Biochemist: The target is a cold-shock protein from unclassified Candidatus Rokubacteria, possibly just one domain: MDGQIKFYDESTAWGIILGDDGGLYVVRGTLRSGPPLQVGDRVVFEPRAAPGGPRAAGVQRVASAEVPPKTKE

The starting binder is a nanobody: QVQLQESGGGLVQAGGSLRLSCAASGSISSDNMMGWYRQAPGKQRELVAAILSSGSTYYANSVKGRFTISRDNAANTVYLQMNSLKPEDTAVYYCNVIIYISEDDDEAYWGQGTQVTVSS

Here is the predicted structure of the unmutated complex.
């Protein structure tokens, strides 16, 4: 699912994602590479039902610029 | 095991104020997010505000500037100060805590809910 970072606290790595379905998803974690998640970042994630409510798993930043892909994809 | 008990709900006129409290019993690790959710009749439960152990806060746009979340770590209590209440704030309000265990695993606890009714 695609969505956008609405809140991210770098000191704790907790955040909130607004999914393209209109749902709010809790995220906990940092990206493996690149700059920290920031408010406004476009992301792709796996939505999960969890005991604490909707969660975002496997969060990855999506390239938001119109820069062509590095490979023929 | 953690138990959460909400209090402070009730009936209030539009423009009024209420303060919700959520007291936690038991031990909570420091790596957590506490929050308030609400559910109006016929709607999905929605996140209203969240507060981290760092003190960082999040507010849904519909309540930003009117609601303030705070926590007292010594009392294991989270608060929601609700000012300038509107009829559309009418809902059952639930507090929760999400305790981080690992990337794919956390513990979560919910309160029973407290009714907030805002009359026009």
């Amino acid at each position: 699912m695609d969505g956008q970072i609405k809140f991210y606290d770098e000191s704790t790595a907790w955040g909130i994602i607004l999914g393209d379905d209109g749902g709010l998803y809790v995220v906990r974690g940092t990206l493996r590479s690149g700059p920290p998640l920031q408010v406004g970042d476009r992301v792709v994630f796996e939505p999960r039902a969890a005991p604490g409510g909707p969660r975002a798993a496997g969060v990855q930043r999506v390239a938001s610029a119109e820069v062509p892909p590095k490979t023929k994809e | 095991q953690v138990q959460l008990q909400e209090s402070g709900g009730g009936l209030v006129q539009a423009g009024g104020s209420l303060r919700l409290s959520c007291a936690a019993s038991g031990s909570i690790s420091s790596d957590n997010m506490m929050g308030w959710y609400r559910q109006a009749p016929g709607k999905q439960r929605e996140l209203v505000a969240a507060i981290l152990s760092s003190g960082s806060t999040y507010y849904a746009n519909s309540v930003k500037g009117r609601f303030t979340i705070s926590r007292d770590n010594a009392a294991n209590t989270v608060y929601l100060q609700m000012n300038s209440l509107k009829p559309e704030d009418t809902a059952v309000y639930y507090c929760n805590v999400i305790i981080y265990i690992s990337e794919d695993d956390d513990e979560a606890y919910w309160g029973q809910g407290t009714q907030v009714t805002v009359s026009s």

How does it sit?

Structural biologist: Every structure and outcome here is a computed prediction, untested by experiment. Numbering runs sequentially along each chain, not by an antibody scheme. The binder's Met33, Leu52, Tyr58 and Ile98 cover a hydrophobic strand surface formed by the target's Phe7, Trp14, Ile16 and Val26. Around it, binder aspartates 31, 104 and 106 pair with target arginines 28, 48 and 55, respectively.

Biochemist: What does p.Ser56Arg do in the binder's CDR2?

Structural biologist: Predicted binding is essentially unchanged. A salt bridge replaces serine's hydrogen bond to target Asp9, but binder Ser54 loses its own bond there, perhaps cancelling any gain. The starting design stays.

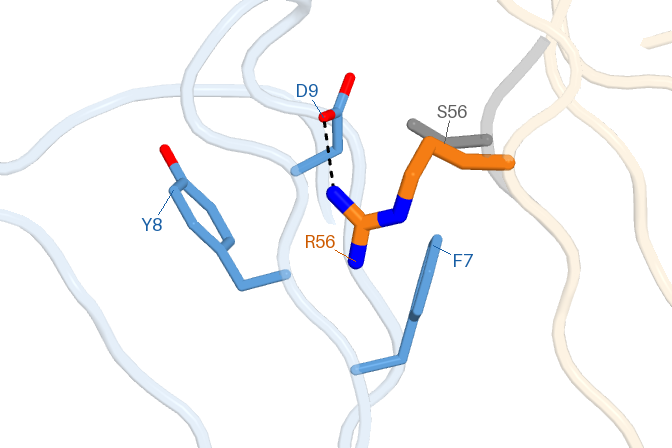
p.Ser56Arg near target Phe7, Tyr8 and Asp9, with the old side chain gray, the new orange and target residues blue. Only one of the repeated predictions is pictured each time, with dashes for its possible hydrogen bonds; some don't hold up in repeat predictions, and the text doesn't count them.

Biochemist: And p.Asp31Pro, in CDR1?

Structural biologist: Predicted affinity falls. Proline packs against target Phe7, Thr12 and Trp14 in a shifted pose, but cannot keep aspartate's hydrogen bond to Trp14 or salt bridge to Arg28.

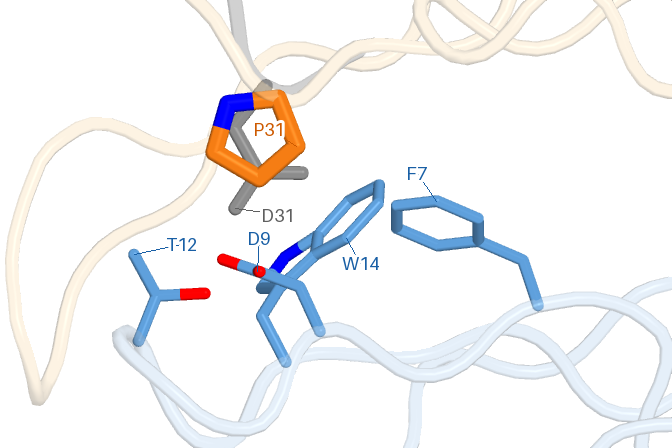
p.Asp31Pro near target Phe7, Asp9, Thr12 and Trp14, with the old binder overlaid on the new pose.

Biochemist: What about p.Ser54Thr, p.Ser56Ala and p.Asp104Ser together?

Structural biologist: They are predicted to be tolerated, without gain. Both hydrogen bonds to target Asp9 and the bridge to Arg48 disappear, suggesting none is essential here.

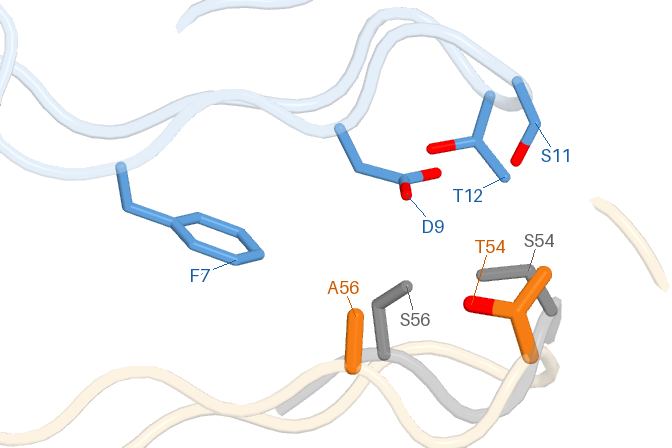
p.Ser56Ala and p.Ser54Thr near target Phe7, Asp9, Ser11 and Thr12.

Biochemist: How do p.Asp31His, p.Ser54Pro and p.Tyr58His fare?

Structural biologist: That mutant scores far below the starting design, with no reliable pose. The original residues bonded to target Trp14, Arg28 and Asp9 and covered Phe7 and Ile16; which loss matters is unclear.

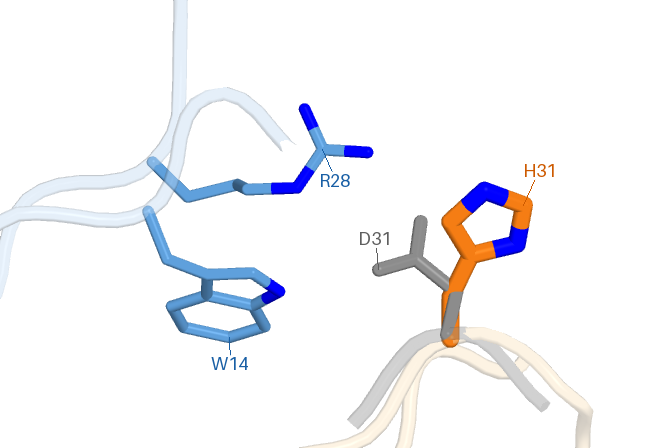
p.Asp31His overlaid on the earlier pose, near target Trp14 and Arg28.

Biochemist: Suppose we take p.Leu52Gly, p.Ser54Trp and p.Asp104Trp?

Structural biologist: Predicted binding is greatly reduced, and the placement is uncertain. Glycine removes a side chain lying against target Phe7 and Trp14, while tryptophan might crowd Asp9.

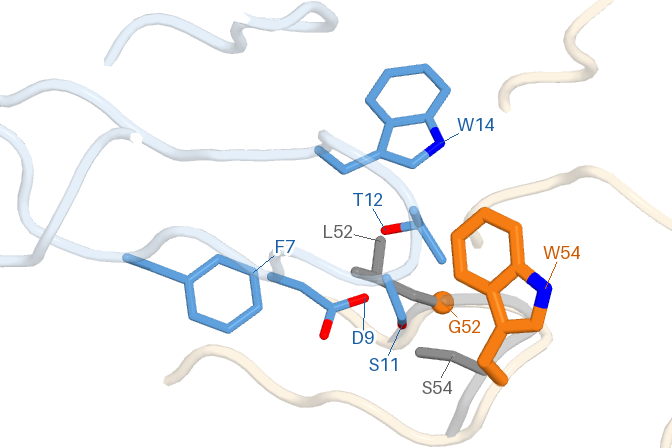
p.Leu52Gly and p.Ser54Trp overlaid on the earlier pose, near target Phe7, Asp9, Ser11, Thr12 and Trp14.

Biochemist: And p.Asp31Thr, p.Tyr58Ile and p.Tyr100Trp?

Structural biologist: The combination is predicted to be damaging. No dependable pose emerges, though losing the aromatic ring over target Phe7 and Ile16 could contribute.

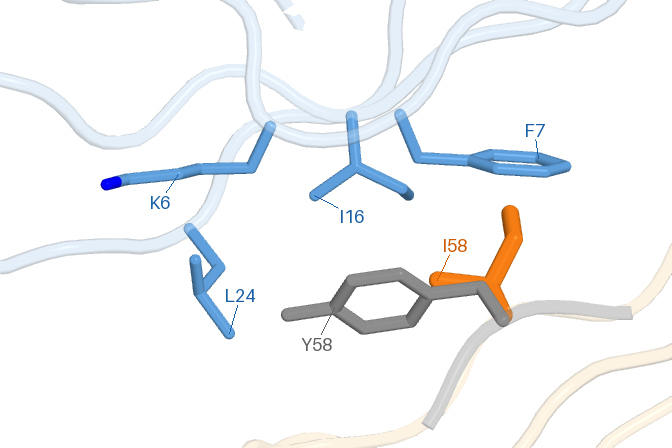
p.Tyr58Ile overlaid on the earlier pose, near target Lys6, Phe7, Ile16 and Leu24.

Biochemist: What if p.Tyr100Trp comes with p.Asp31Ile and p.Thr57Met?

Structural biologist: This scores about level with the starting design. Binder Trp100 keeps tyrosine's contacts with target Trp14 and Arg28 and adds Thr12; Met57 only grazes Phe7. Binder Ile31 makes no lasting contact, but Asp106 now pairs with target Arg28, possibly compensating.

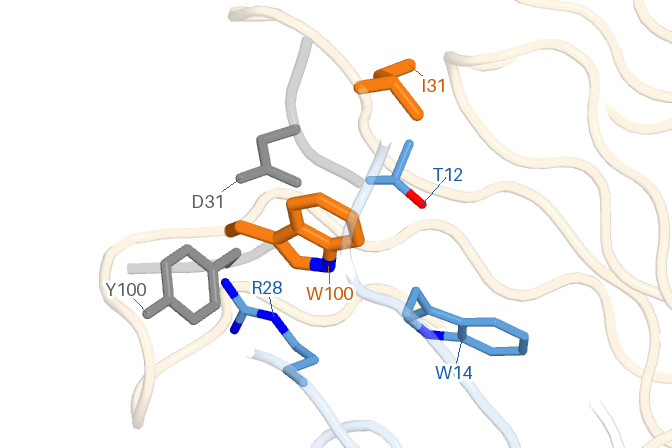
p.Tyr100Trp and p.Asp31Ile near target Thr12, Trp14 and Arg28.

Biochemist: And p.Leu52His, p.Tyr100Trp and p.Asp104Trp?

Structural biologist: Here predicted affinity falls. Histidine lacks leucine's contacts with target Phe7 and Asp9, binder Trp100 and Ile98 leave target Trp14, and the Arg48 bridge goes. Thinner coverage of the aromatic rings may explain it.

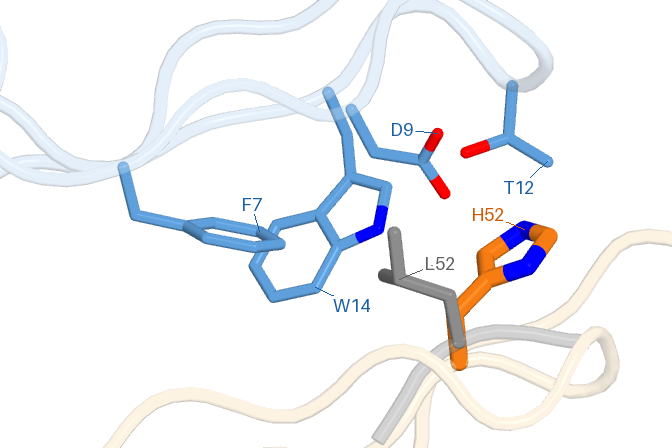
p.Leu52His near target Phe7, Asp9, Thr12 and Trp14.

Biochemist: What comes of p.Ser54Tyr, p.Ile98Ser and p.Tyr100His?

Structural biologist: Predicted binding is sharply reduced, with no trustworthy pose. Both CDR3 residues packed against target Trp14, and smaller, more polar replacements may cover it poorly.

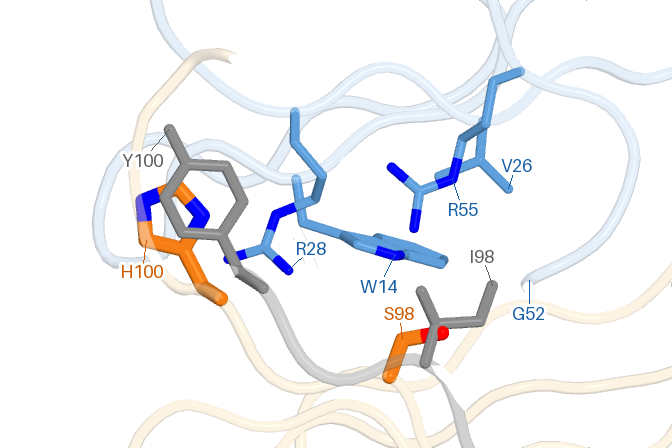
p.Ile98Ser and p.Tyr100His near target Trp14, Val26, Arg28, Gly52 and Arg55.

Biochemist: Within CDR3, how about p.Ile98Val, p.Tyr100Glu and p.Ala108Val?

Structural biologist: They are predicted to be very damaging, and the pose is unresolved. Glutamate might seem suited to target Arg28, but it removes a ring from Trp14. The valines, facing target Trp14 and Pro51 in the earlier pose, could also contribute.

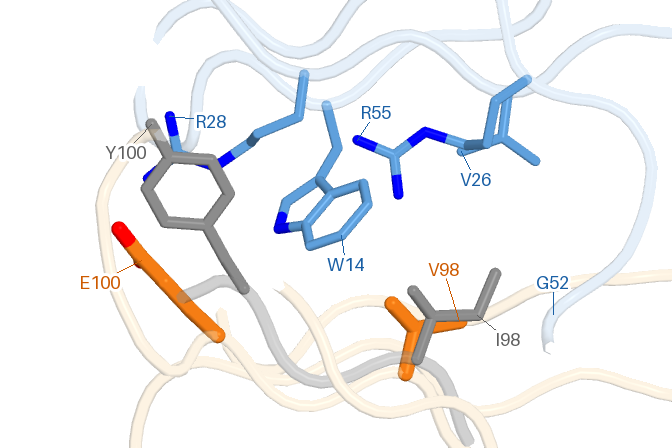
p.Ile98Val and p.Tyr100Glu overlaid on the earlier pose, near target Trp14, Val26, Arg28, Gly52 and Arg55.

Biochemist: What does p.Leu52Thr do alone?

Structural biologist: Predicted affinity rises, making this the best design so far. Threonine retains leucine's packing on target Phe7, Asp9 and Trp14, reaches Thr12 and hydrogen-bonds to Asp9. Binder Ser54 also gains a bond to target Ser11. A methyl plus a hydroxyl seems to suit this boundary between aromatic and polar surface.

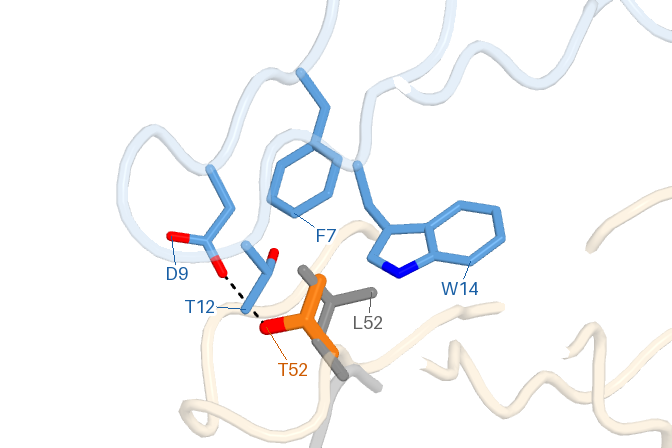
p.Leu52Thr near target Phe7, Asp9, Thr12 and Trp14.

Biochemist: Keeping that, what about p.Tyr58Arg, p.Ile98Phe and p.Asp104Asn?

Structural biologist: The mutant scores far below the best design so far, without a credible pose. Arginine would bring charge to target Phe7, Ile16 and Leu24, and phenylalanine may not fit isoleucine's space beside Trp14.

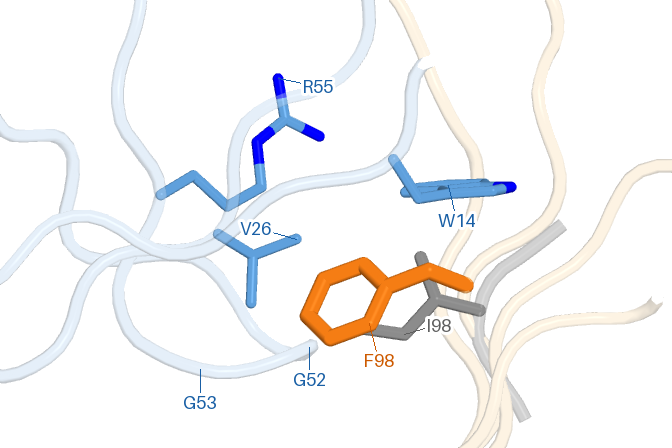
p.Ile98Phe near target Trp14, Val26, Gly52, Gly53 and Arg55.

Biochemist: And p.Met33Glu, p.Thr57Val and p.Asp106Tyr?

Structural biologist: Predicted affinity falls steeply. Glutamate hydrogen-bonds to target Trp14 but loses methionine's contact with Val26, and burying a charge there is probably costly. Tyrosine trades the salt bridge with target Arg55 for packing, while valine scarcely meets Phe7.

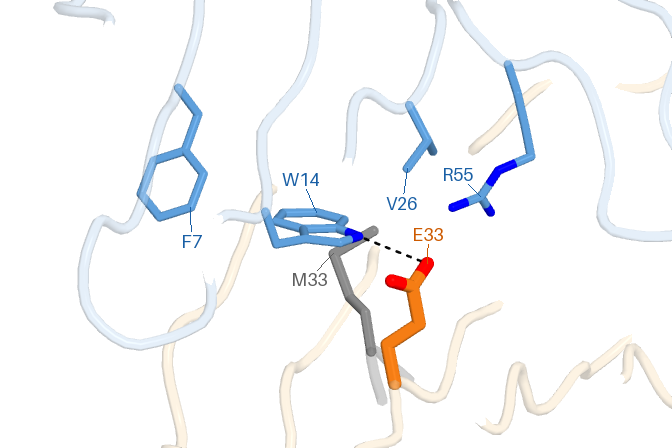
p.Met33Glu near target Phe7, Trp14, Val26 and Arg55.

Biochemist: How about p.Asp31Thr, p.Thr52Leu and p.Ser54Arg?

Structural biologist: Predicted binding is much reduced, and no convincing pose appears. The reversion gives up threonine's bond to target Asp9, and arginine replaces a small partner of Asp9 and Ser11, but the effects cannot be separated.

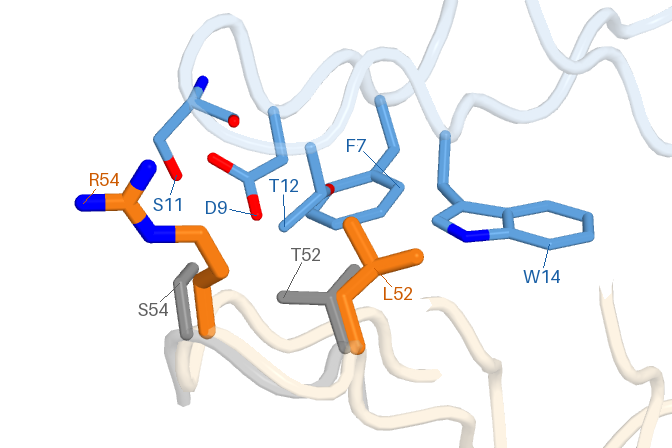
p.Thr52Leu and p.Ser54Arg overlaid on the earlier pose, near target Phe7, Asp9, Ser11, Thr12 and Trp14.

Biochemist: And p.Asn32Asp, p.Ser56Arg and p.Ile98Val?

Structural biologist: This scores below the best design so far. Binder Asp32 gains a backbone hydrogen bond with target Trp14 as Asp31 loses its bond there. Arginine now forms no bridge to target Asp9, and the shorter valine misses Val26 and Gly52.

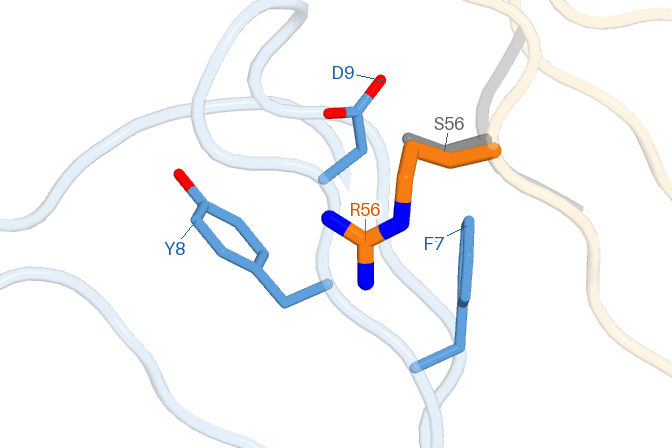
p.Ser56Arg near target Phe7, Tyr8 and Asp9.

Biochemist: What happens with p.Asp31Asn, p.Asn32Trp and p.Tyr58Trp?

Structural biologist: They are predicted to be advantageous, giving a new best design so far. Asparagine gives up the bridge to target Arg28, but keeps the Trp14 bond and adds one to Thr12's backbone. Binder Trp58 covers target Phe7, Ile16 and Leu24 as tyrosine did, perhaps more fully, while Trp32 hardly touches the target. No single substitution can be credited.

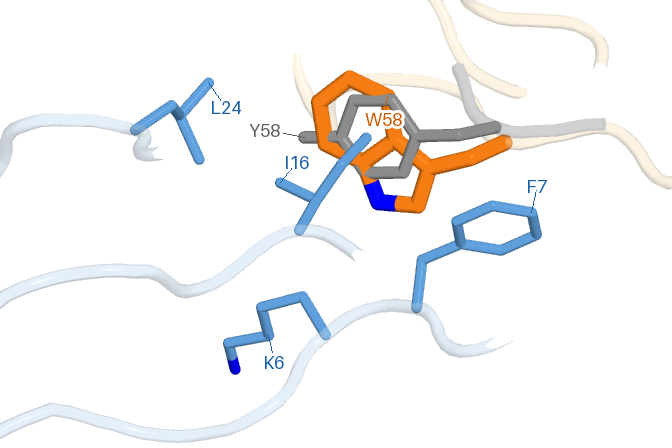
p.Tyr58Trp near target Lys6, Phe7, Ile16 and Leu24.

Biochemist: On that background, what about p.Ile28Leu, p.Ser56Ala and p.Asp106Glu?

Structural biologist: Predicted binding is improved, and all three are kept. Binder residue 28 stays clear of the target, alanine packs on target Phe7 and Asp9 without serine's hydrogen bond, and glutamate preserves the Arg55 bridge. These contacts don't explain the gain.

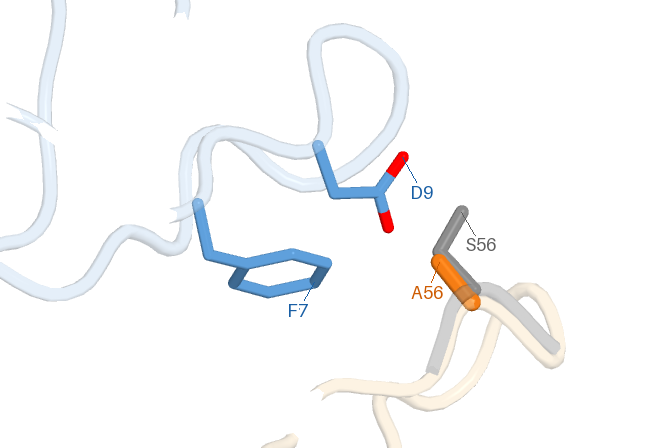
p.Ser56Ala near target Phe7 and Asp9.

Biochemist: Which design is best overall?

Structural biologist: That one, which scores far above the start and has a confidently predicted interface. It carries p.Ile28Leu, p.Asp31Asn, p.Asn32Trp, p.Leu52Thr, p.Ser56Ala, p.Tyr58Trp and p.Asp106Glu: QVQLQESGGGLVQAGGSLRLSCAASGSLSSNWMMGWYRQAPGKQRELVAAITSSGATWYANSVKGRFTISRDNAANTVYLQMNSLKPEDTAVYYCNVIIYISEDDEEAYWGQGTQVTVSS

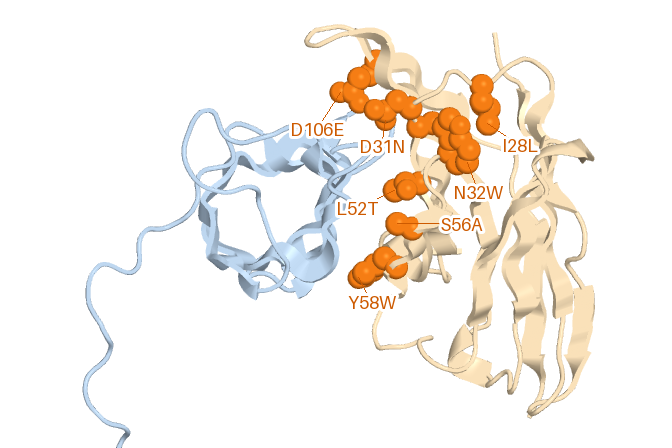
The final complex, with the target pale blue, the binder pale orange and side chains differing from the start as orange spheres.

Biochemist: So what does this target want from a binder?

Structural biologist: The predictions favor hydrophobic cover for its strands: binder Met33 and Ile98 against target Trp14, and a large aromatic at binder 58 over target Phe7, Ile16 and Leu24. Around target Asp9, Ser11 and Thr12, they favor compact hydrogen-bonding residues, namely binder Asn31, Ser54 and Thr52, the only substitution to help when tested alone. Alanine suffices at binder 56.

The best design also keeps an aromatic at 100 against target Arg28 and an acid at 106 for target Arg55, while binder Asn96 and Trp110 bond to the backbone of target Gly52 and Pro51. The bridge to target Arg48 looks dispensable.

The predictions disfavor proline at binder 31. On weaker evidence, drawn from combined substitutions, they also argue against charge at 33 or 58, large side chains at 54, and replacing Ile98.